Side-chain replacements in a nanobody against a Porphyromonas sensory transduction regulator

The target was a bacterial sensory transduction regulator from Porphyromonas: MSFFDKFKKQGSAAFAPSMVLPAVMEALTEAGFSPVRESATLVKYAEGSVLSYFCYREDEPDFLMAQANFERGAFGTEEELLLLRACAKTNCLQKAGKAYIDEQGDLSFTVENFLPWGTPIGLLTLYMRKALASTIAFFHETLQGLAEEAKVG

The starting nanobody, numbered sequentially along its chain, was: QVQLQESGGGLVQPGGSLRLSCAASGRTDDIFGMSWFRQAPGKEREFVAVAYSLTGRLFYADSVQGRFTVSRDDAKNTVYLQMNSLKPEDTAVYYCAIGLFALNPSNVQYWGQGTQVTVSS

In silico complex, binder last:
């Protein structure tokens, strides 16, 4: 019996895996978004013009992810050093989010969290959505500042 | 559900000054940046200035750098645009905006209704 099995036996199940994305949908709708169930694993929503996703896989039931992806030039510069420095500052200074350049050279932002038994999915969804938006905004603001500093005046 | 109301526009002589205000009301707890855009007759809406909330950075279009100052009062959810040394080419409708990426009009979540600024002799 593992340490985690002991905690599961002491608590009641808070959710079935099949109910996670419906709960995400409900929370986003109550918060004023217009989410769409895009697939078995994806809920899509718009943060202004930014397409964002919640991803949940029933074969990995203890984990929920929020994500947004951008083409490399979406923020006004494709200069790799500036992008990498903005990612690094963002990862250092923003809680819960990740910013990185993927293998295709495009930008990804993620918020990932475990789903322990008893997790209030609705509340977590709203925190993860806010963390994702904050991570993207901080990256953008930081990149703009770095680009201005790179201009020798 | 955020509403934006601009004020402070008007007619001014070249070299003069105006101060614009934009107050946000409604669900304001997710405001990341408040910005100003402008649209002259026959032209596309263009970025003027932004006051970022997370970093505190202020950023300006090249055409207004050194003449305009953006600031915020977070307690009132209000952004200001102090416009000095005004030129006839500054004549436009000025819009307040909120969005995740407040530099690009297509990324704006909420727009104000606009306030007219006219600079003429």
């Amino acid at each position: 019996m593992s340490f985690f099995d002991k905690f599961k036996k002491q608590g009641s199940a808070a959710f079935a895996p099949s109910m996670v994305l419906p709960a995400v949908m409900e929370a986003l709708t109550e918060a004023g978004f217009s989410p769409v169930r895009e697939s078995a694993t994806l809920v899509k929503y718009a943060e202004g013009s930014v397409l964002s996703y919640f991803c949940y896989r029933e074969d990995e039931p203890d984990f929920l992810m929020a994500q947004a992806n951008f083409e490399r030039g979406a923020f006004g510069t494709e200069e790799e050093l500036l992008l990498l420095r903005a990612c690094a500052k963002t990862n250092c200074l923003q809680k819960a989010g990740k910013a990185y350049i993927d293998e295709q050279g495009d930008l990804s932002f993620t918020v990932e969290n475990f789903l322990p038994w008893g997790t209030p999915i609705g509340l977590l969804t709203l925190y993860m959505r806010k963390a994702l938006a904050s991570t993207i905004a901080f990256f953008h603001e930081t990149l703009q500042g770095l680009a201005e500093e790179a201009k020798v005046g | 559900q955020v509403q934006l109301q601009e004020s402070g526009g008007g007619l001014v002589q070249p070299g003069g000054s105006l101060r614009l205000s934009c107050a946000a009301s409604g669900r304001t707890d997710d405001i990341f940046g408040m910005s100003w855009f402008r649209q002259a007759p026959g032209k596309e809406r263009e970025f003027v200035a932004v006051a970022y909330s997370l970093t505190g950075r202020l950023f300006y279009a090249d055409s207004v750098q050194g003449r305009f100052t953006v600031s915020r009062d977070d307690a009132k959810n209000t952004v200001y645009l102090q416009m000095n040394s005004l030129k006839p080419e500054d004549t436009a409708v000025y819009y307040c905006a909120i969005g995740l990426f407040a530099l690009n009009p297509s990324n704006v979540q909420y727009w104000g209704q606009g306030t007219q600024v006219t600079v003429s002799s």

Binding was never measured; all structures and outcomes described here are computed predictions.

The first step made the replacements Y52F and F101M, and the result was expected to be a stronger binder than the starting design. Without the tyrosine hydroxyl, Phe52 in CDR2 packed against target Gln144 instead of hydrogen bonding to it, and stayed against His140 and Glu141. In CDR3, Met101 retained target Phe70, Phe75 and His140 but gave up Val50 and Ile136. These contacts did not explain the gain. The variant became the incumbent.

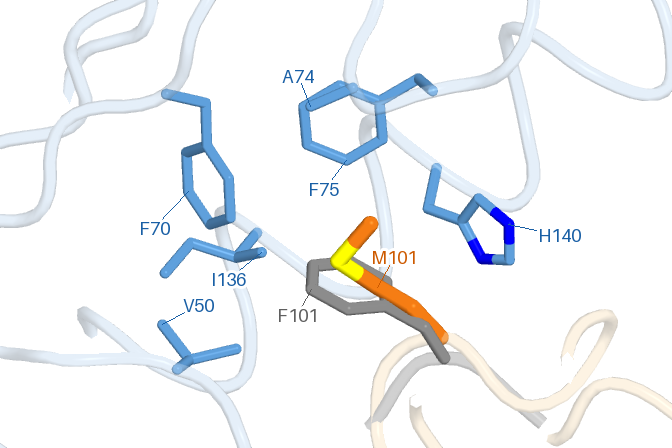
F101M is shown among target Val50, Phe70, Phe75, Ile136 and His140, with the old side chain gray, the new one orange and target residues blue. In every panel, a dashed line is a polar contact in that particular model; a bond that most other predictions lack is treated as absent in the text.

Step 2 combined T55R and F59Q in CDR2 and was predicted to be beneficial. Arg55 lost threonine's side-chain hydrogen bond to target Glu141 but formed one with Thr142, despite lying near the like-charged Lys89. Gln59 exchanged aromatic packing on target Gln144, Gly145 and Glu148 for a hydrogen bond to Gln144. Binder Gly56 and Arg57 gained backbone hydrogen bonds to target Glu141, which may have outweighed the loss of the salt bridge from Arg57 to target Glu149. Both replacements were carried forward.

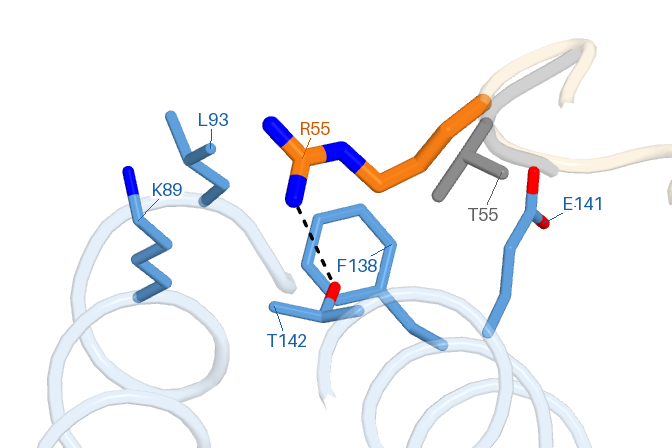
T55R is shown with target Lys89, Phe138, Glu141 and Thr142.

R27N and L103I, in step 3, were together predicted to be neutral. Arg27 in CDR1 had only grazed target Ala31, and Asn27 made no lasting contact. In CDR3, Ile103 lay against target His140 and Gln144 as its isomer leucine had. The incumbent was retained.

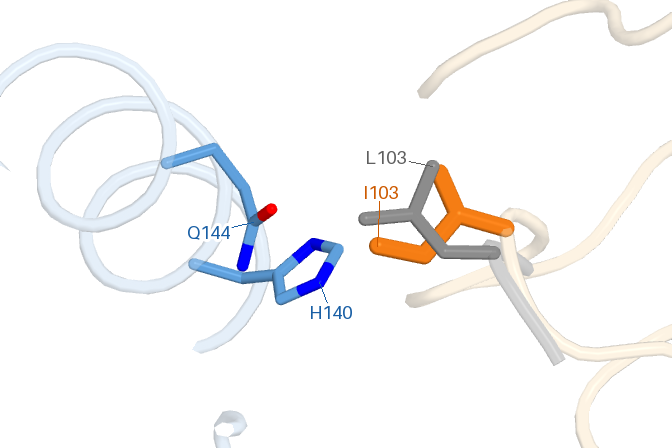
L103I is shown beside target His140 and Gln144.

Step 4 applied F52Y and M101F, giving what was expected to be a much weaker binder. Phe52 had rested on target His140 and Glu141, and Met101 on target Phe70, Phe75 and His140, but the variant could not be placed reliably. Both restored residues had been accommodated in the starting design, so their extra bulk may have fitted poorly once CDR2 had changed. The reversal was discarded.

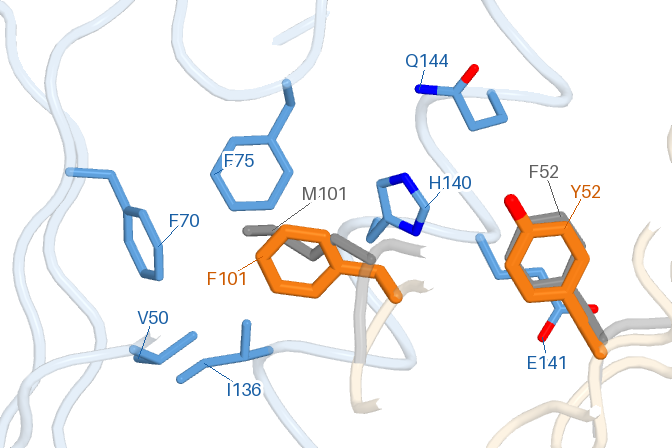
M101F and F52Y are shown with target Phe70, Phe75, His140, Glu141 and Gln144.

In step 5, L54V with L103M was predicted to be strongly deleterious. The shorter Val54 in CDR2 kept target Ala137 and Phe138 but no longer reached Ser134, while Met103 preserved leucine's contacts. Binder Arg55 lost its packing on target Thr142, and binder Gln59 its hydrogen bond to target Gln144. New contacts from CDR3 to target Ala74 and Glu47 apparently did not compensate. The β-branched valine may have unsettled CDR2, although its effect was not isolated. Neither replacement was kept.

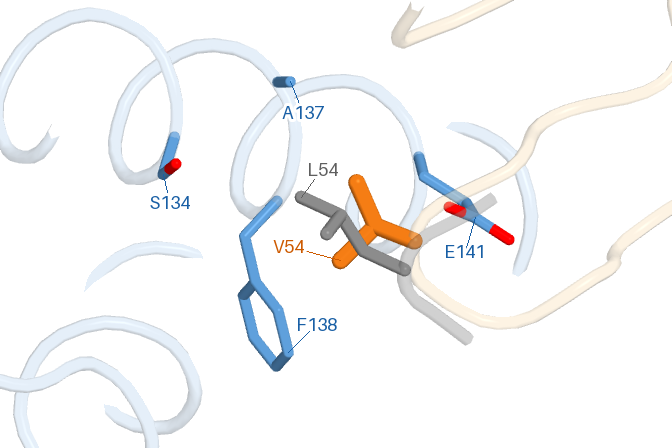
L54V is shown with target Ser134, Ala137, Phe138 and Glu141.

The step 6 variant, carrying F32L and F52H, was expected to be a far weaker binder and was dropped. Phe32 in CDR1 had covered Ala133, Ser134 and Ala137, a patch of small side chains on a target helix. No dependable binding mode emerged, possibly because leucine covered this patch less well or because histidine was too polar at position 52.

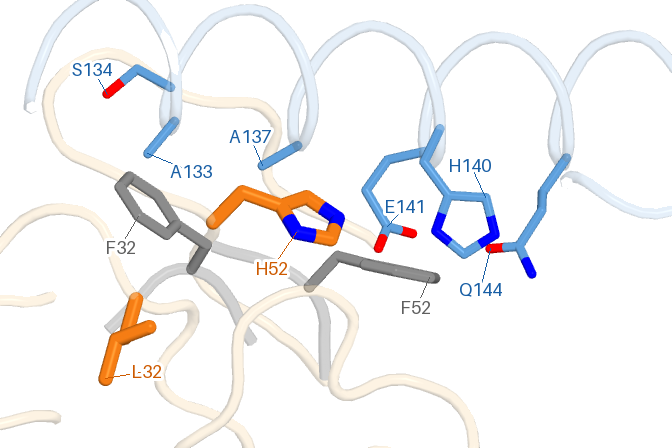
F32L and F52H are shown with target Ala133, Ser134, Ala137, His140 and Glu141.

Step 7 tried F32H and F52L, a pair also predicted to be highly deleterious. The modelled complex was too uncertain for new contacts to be assigned. Together with step 6, this suggested that at least one of these binder positions needed a broad six-membered ring against the helix. The incumbent stood.

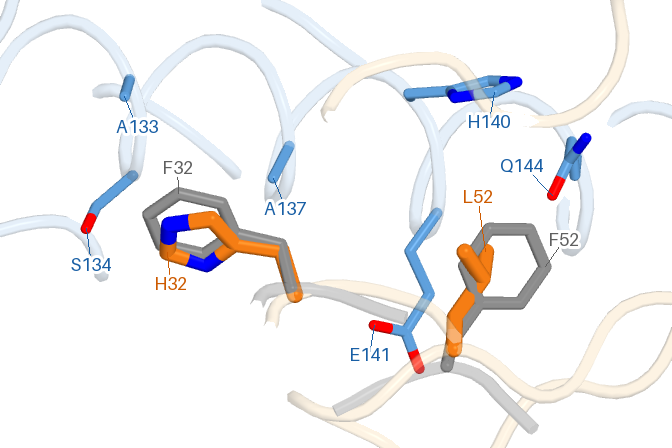
F32H and F52L are shown with target Ala133, Ser134, Ala137, His140 and Glu141.

With R27V and L100Y in step 8, the nanobody was expected to be a much weaker binder, and the pair was rejected. Leu100 in CDR3 had sat among target Glu47, Val50 and Ala133, whereas the variant had no well-defined placement. Because position 27 had tolerated a change earlier, crowding by the larger tyrosine seemed the likelier cause.

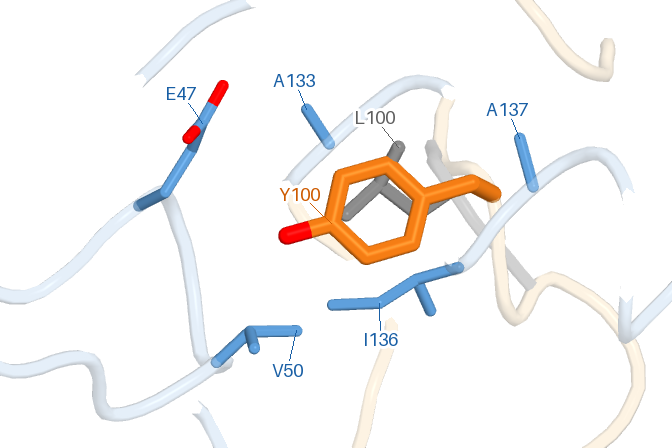
L100Y is shown among target Glu47, Val50, Ala133 and Ile136.

Step 9 introduced L54A and G56I into CDR2, and the predicted effect was severely deleterious. Leu54 had packed on target Ser134, Ala137 and Phe138, and both original residues had made backbone hydrogen bonds to target Glu141. No trustworthy complex was obtained. Alanine may have removed needed hydrophobic surface, or isoleucine may have prevented a backbone conformation open to glycine. Neither was adopted.

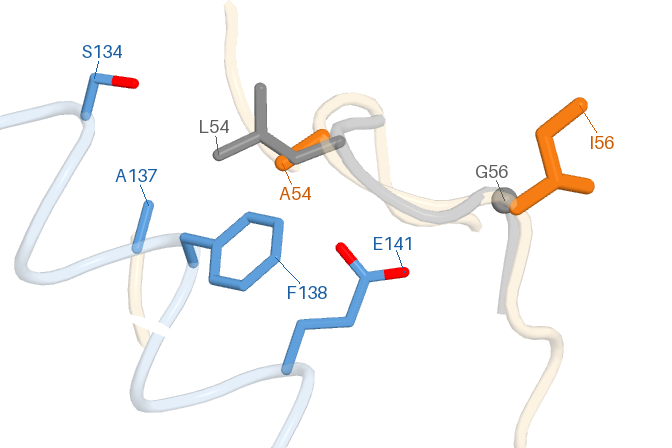
L54A and G56I, laid onto the earlier design's pose, are shown with target Ser134, Ala137, Phe138 and Glu141.

F32N and R55Y followed in step 10 and were predicted to be strongly deleterious. The variant's position on the target was unresolved. Asparagine put a small polar group where a ring had covered target Ala133 and Ala137, and a rigid tyrosine may have been unable to follow arginine's path along target Phe138 and Glu141 to Thr142. The incumbent was unchanged.

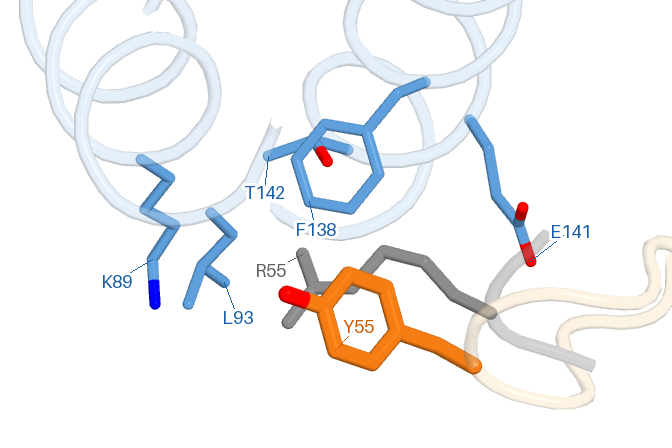
R55Y is shown with target Lys89, Leu93, Phe138, Glu141 and Thr142.

Step 11 paired F32Y with L103G, and this design was expected to be a stronger binder. Tyr32 kept an aromatic ring on target Ala133, Ser134 and Ala137. Gly103 gave up leucine's packing on target His140 and Gln144, but its neighbour Ala102 gained a backbone hydrogen bond to His140. Binder Phe52 regained contact with target Gln144 as binder Arg57 and Gln59 lost it, and binder Met101 left target Phe70. Glycine may have let the CDR3 backbone settle against the helix, though neither replacement could be credited alone. The design became the incumbent.

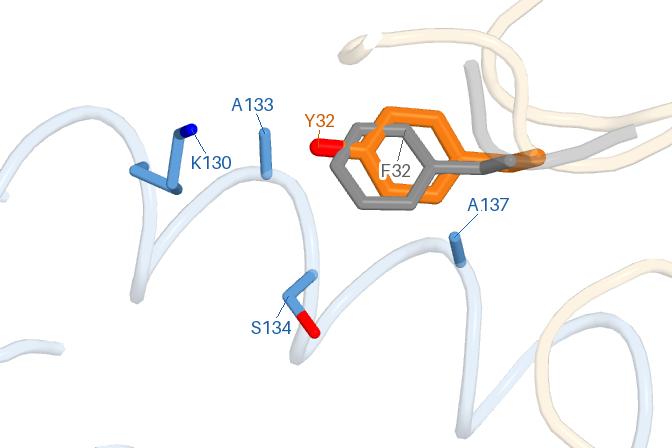
F32Y is shown with target Lys130, Ala133, Ser134 and Ala137.

In step 12, R55Y and L100F were predicted to be highly deleterious and were not retained. Binder Leu100 had fitted against target Val50, Ala133 and Ile136, and binder Arg55 had hydrogen bonded to target Thr142; the variant gave no reliable arrangement. The result agreed with steps 8 and 10 in suggesting that rings suited these positions poorly, without separating the two effects.

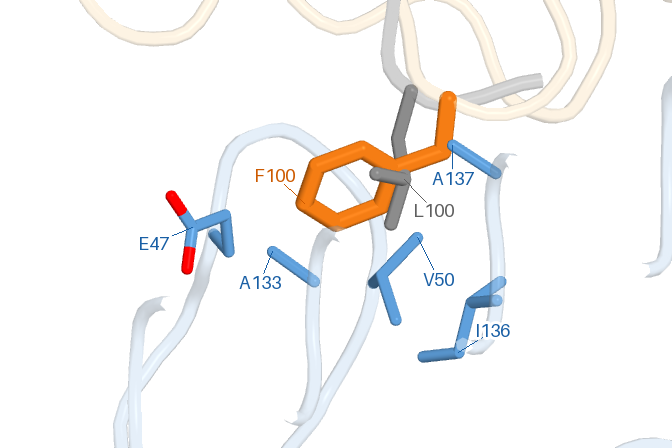
L100F is shown among target Val50, Ala133, Ile136 and Ala137.

Step 13 made L54Y and R55K, from which a far weaker binder was expected. New contacts could not be established. Tyrosine may have been too large for leucine's place on target Ala137 and Phe138, while lysine kept the positive charge but lacked arginine's flat, hydrogen-bonding guanidinium group. The incumbent remained.

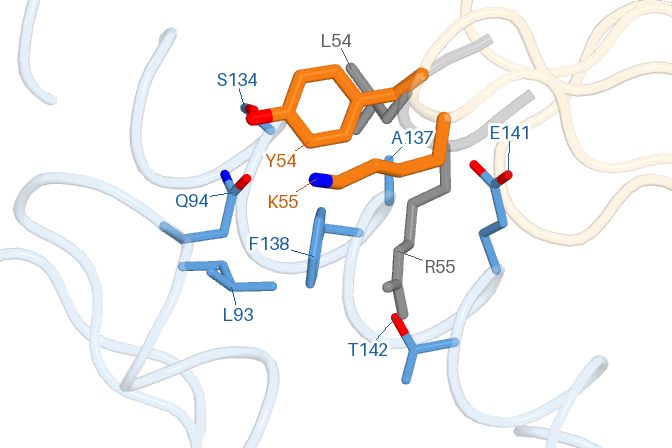
L54Y and R55K, laid onto the earlier design's pose, are shown with target Ala137, Phe138, Glu141 and Thr142.

For D30T and F52M, in step 14, the prediction was strongly deleterious, and both were set aside. Asp30 in CDR1 had formed a salt bridge with target Arg129, although it lay near the like-charged Glu47. Binder Phe52 had packed on target His140, Glu141 and Gln144. Loss of either the charge or the ring could have explained why no convincing complex formed.

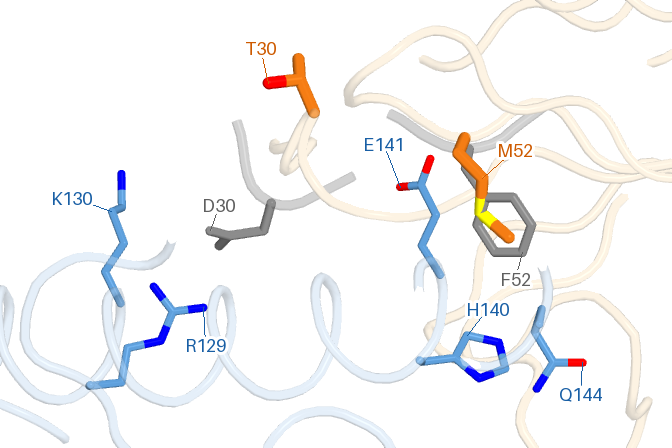
F52M and D30T, laid onto the earlier design's pose, are shown with target Arg129, Lys130, His140, Glu141 and Gln144.

Step 15 tested D30E with L54M, and the variant was expected to be a much weaker binder. Charge and hydrophobicity were conserved, yet its placement was uncertain. The salt bridge to target Arg129, or the packing on target Ala137 and Phe138, may therefore have depended on side-chain length and shape. The pair was discarded.

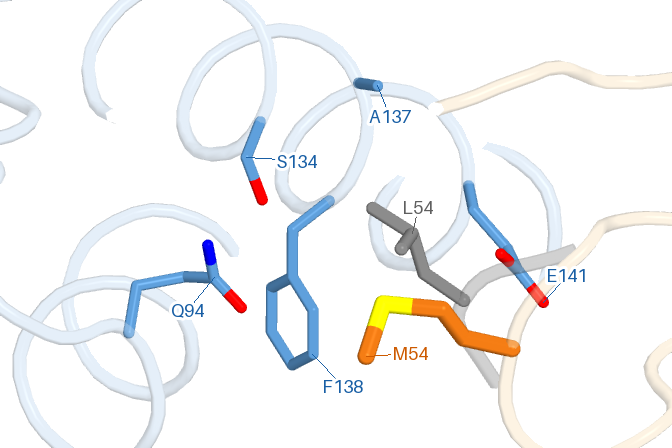
L54M, laid onto the earlier design's pose, is shown with target Ser134, Ala137, Phe138 and Glu141.

The best design came from step 11 and carried F32Y, Y52F, T55R, F59Q, F101M and L103G. It was expected to be a far stronger binder than the starting nanobody, with an interface modelled at moderate confidence. Its sequence was: QVQLQESGGGLVQPGGSLRLSCAASGRTDDIYGMSWFRQAPGKEREFVAVAFSLRGRLQYADSVQGRFTVSRDDAKNTVYLQMNSLKPEDTAVYYCAIGLMAGNPSNVQYWGQGTQVTVSS

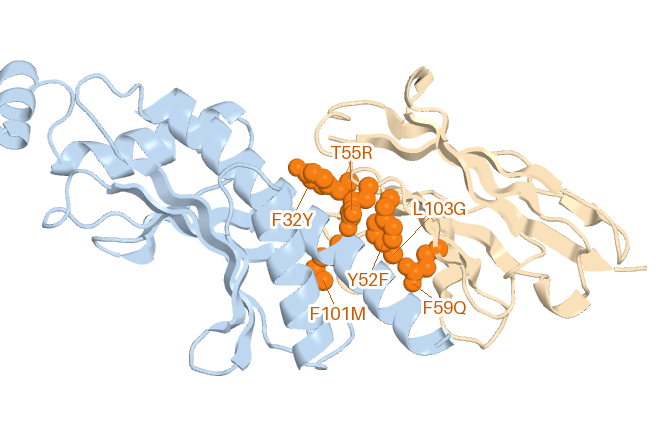
The final complex is shown with the target pale blue, the binder pale orange and side chains differing from the start as orange spheres.

Overall, the predictions favored a binder that covered the target helix from Arg129 to Gly145. Aromatic Tyr32 and Phe52, aliphatic Leu54 and Leu100, and flexible Met101 supplied most of the binder's packing. Around them, binder Asp29 and Asp30 paired with target Lys130 and Arg129, Arg55 reached target Thr142, and the CDR2 backbone from 54 to 57 hydrogen bonded to target Glu141. Binder position 103 needed no side chain in the best design. Because replacements always came in pairs, individual preferences remained inferences, but the predictions argued against losing the six-membered rings at binder positions 32 and 52, placing rings at 55 or 100, and altering Asp30, Leu54, Arg55 or Gly56.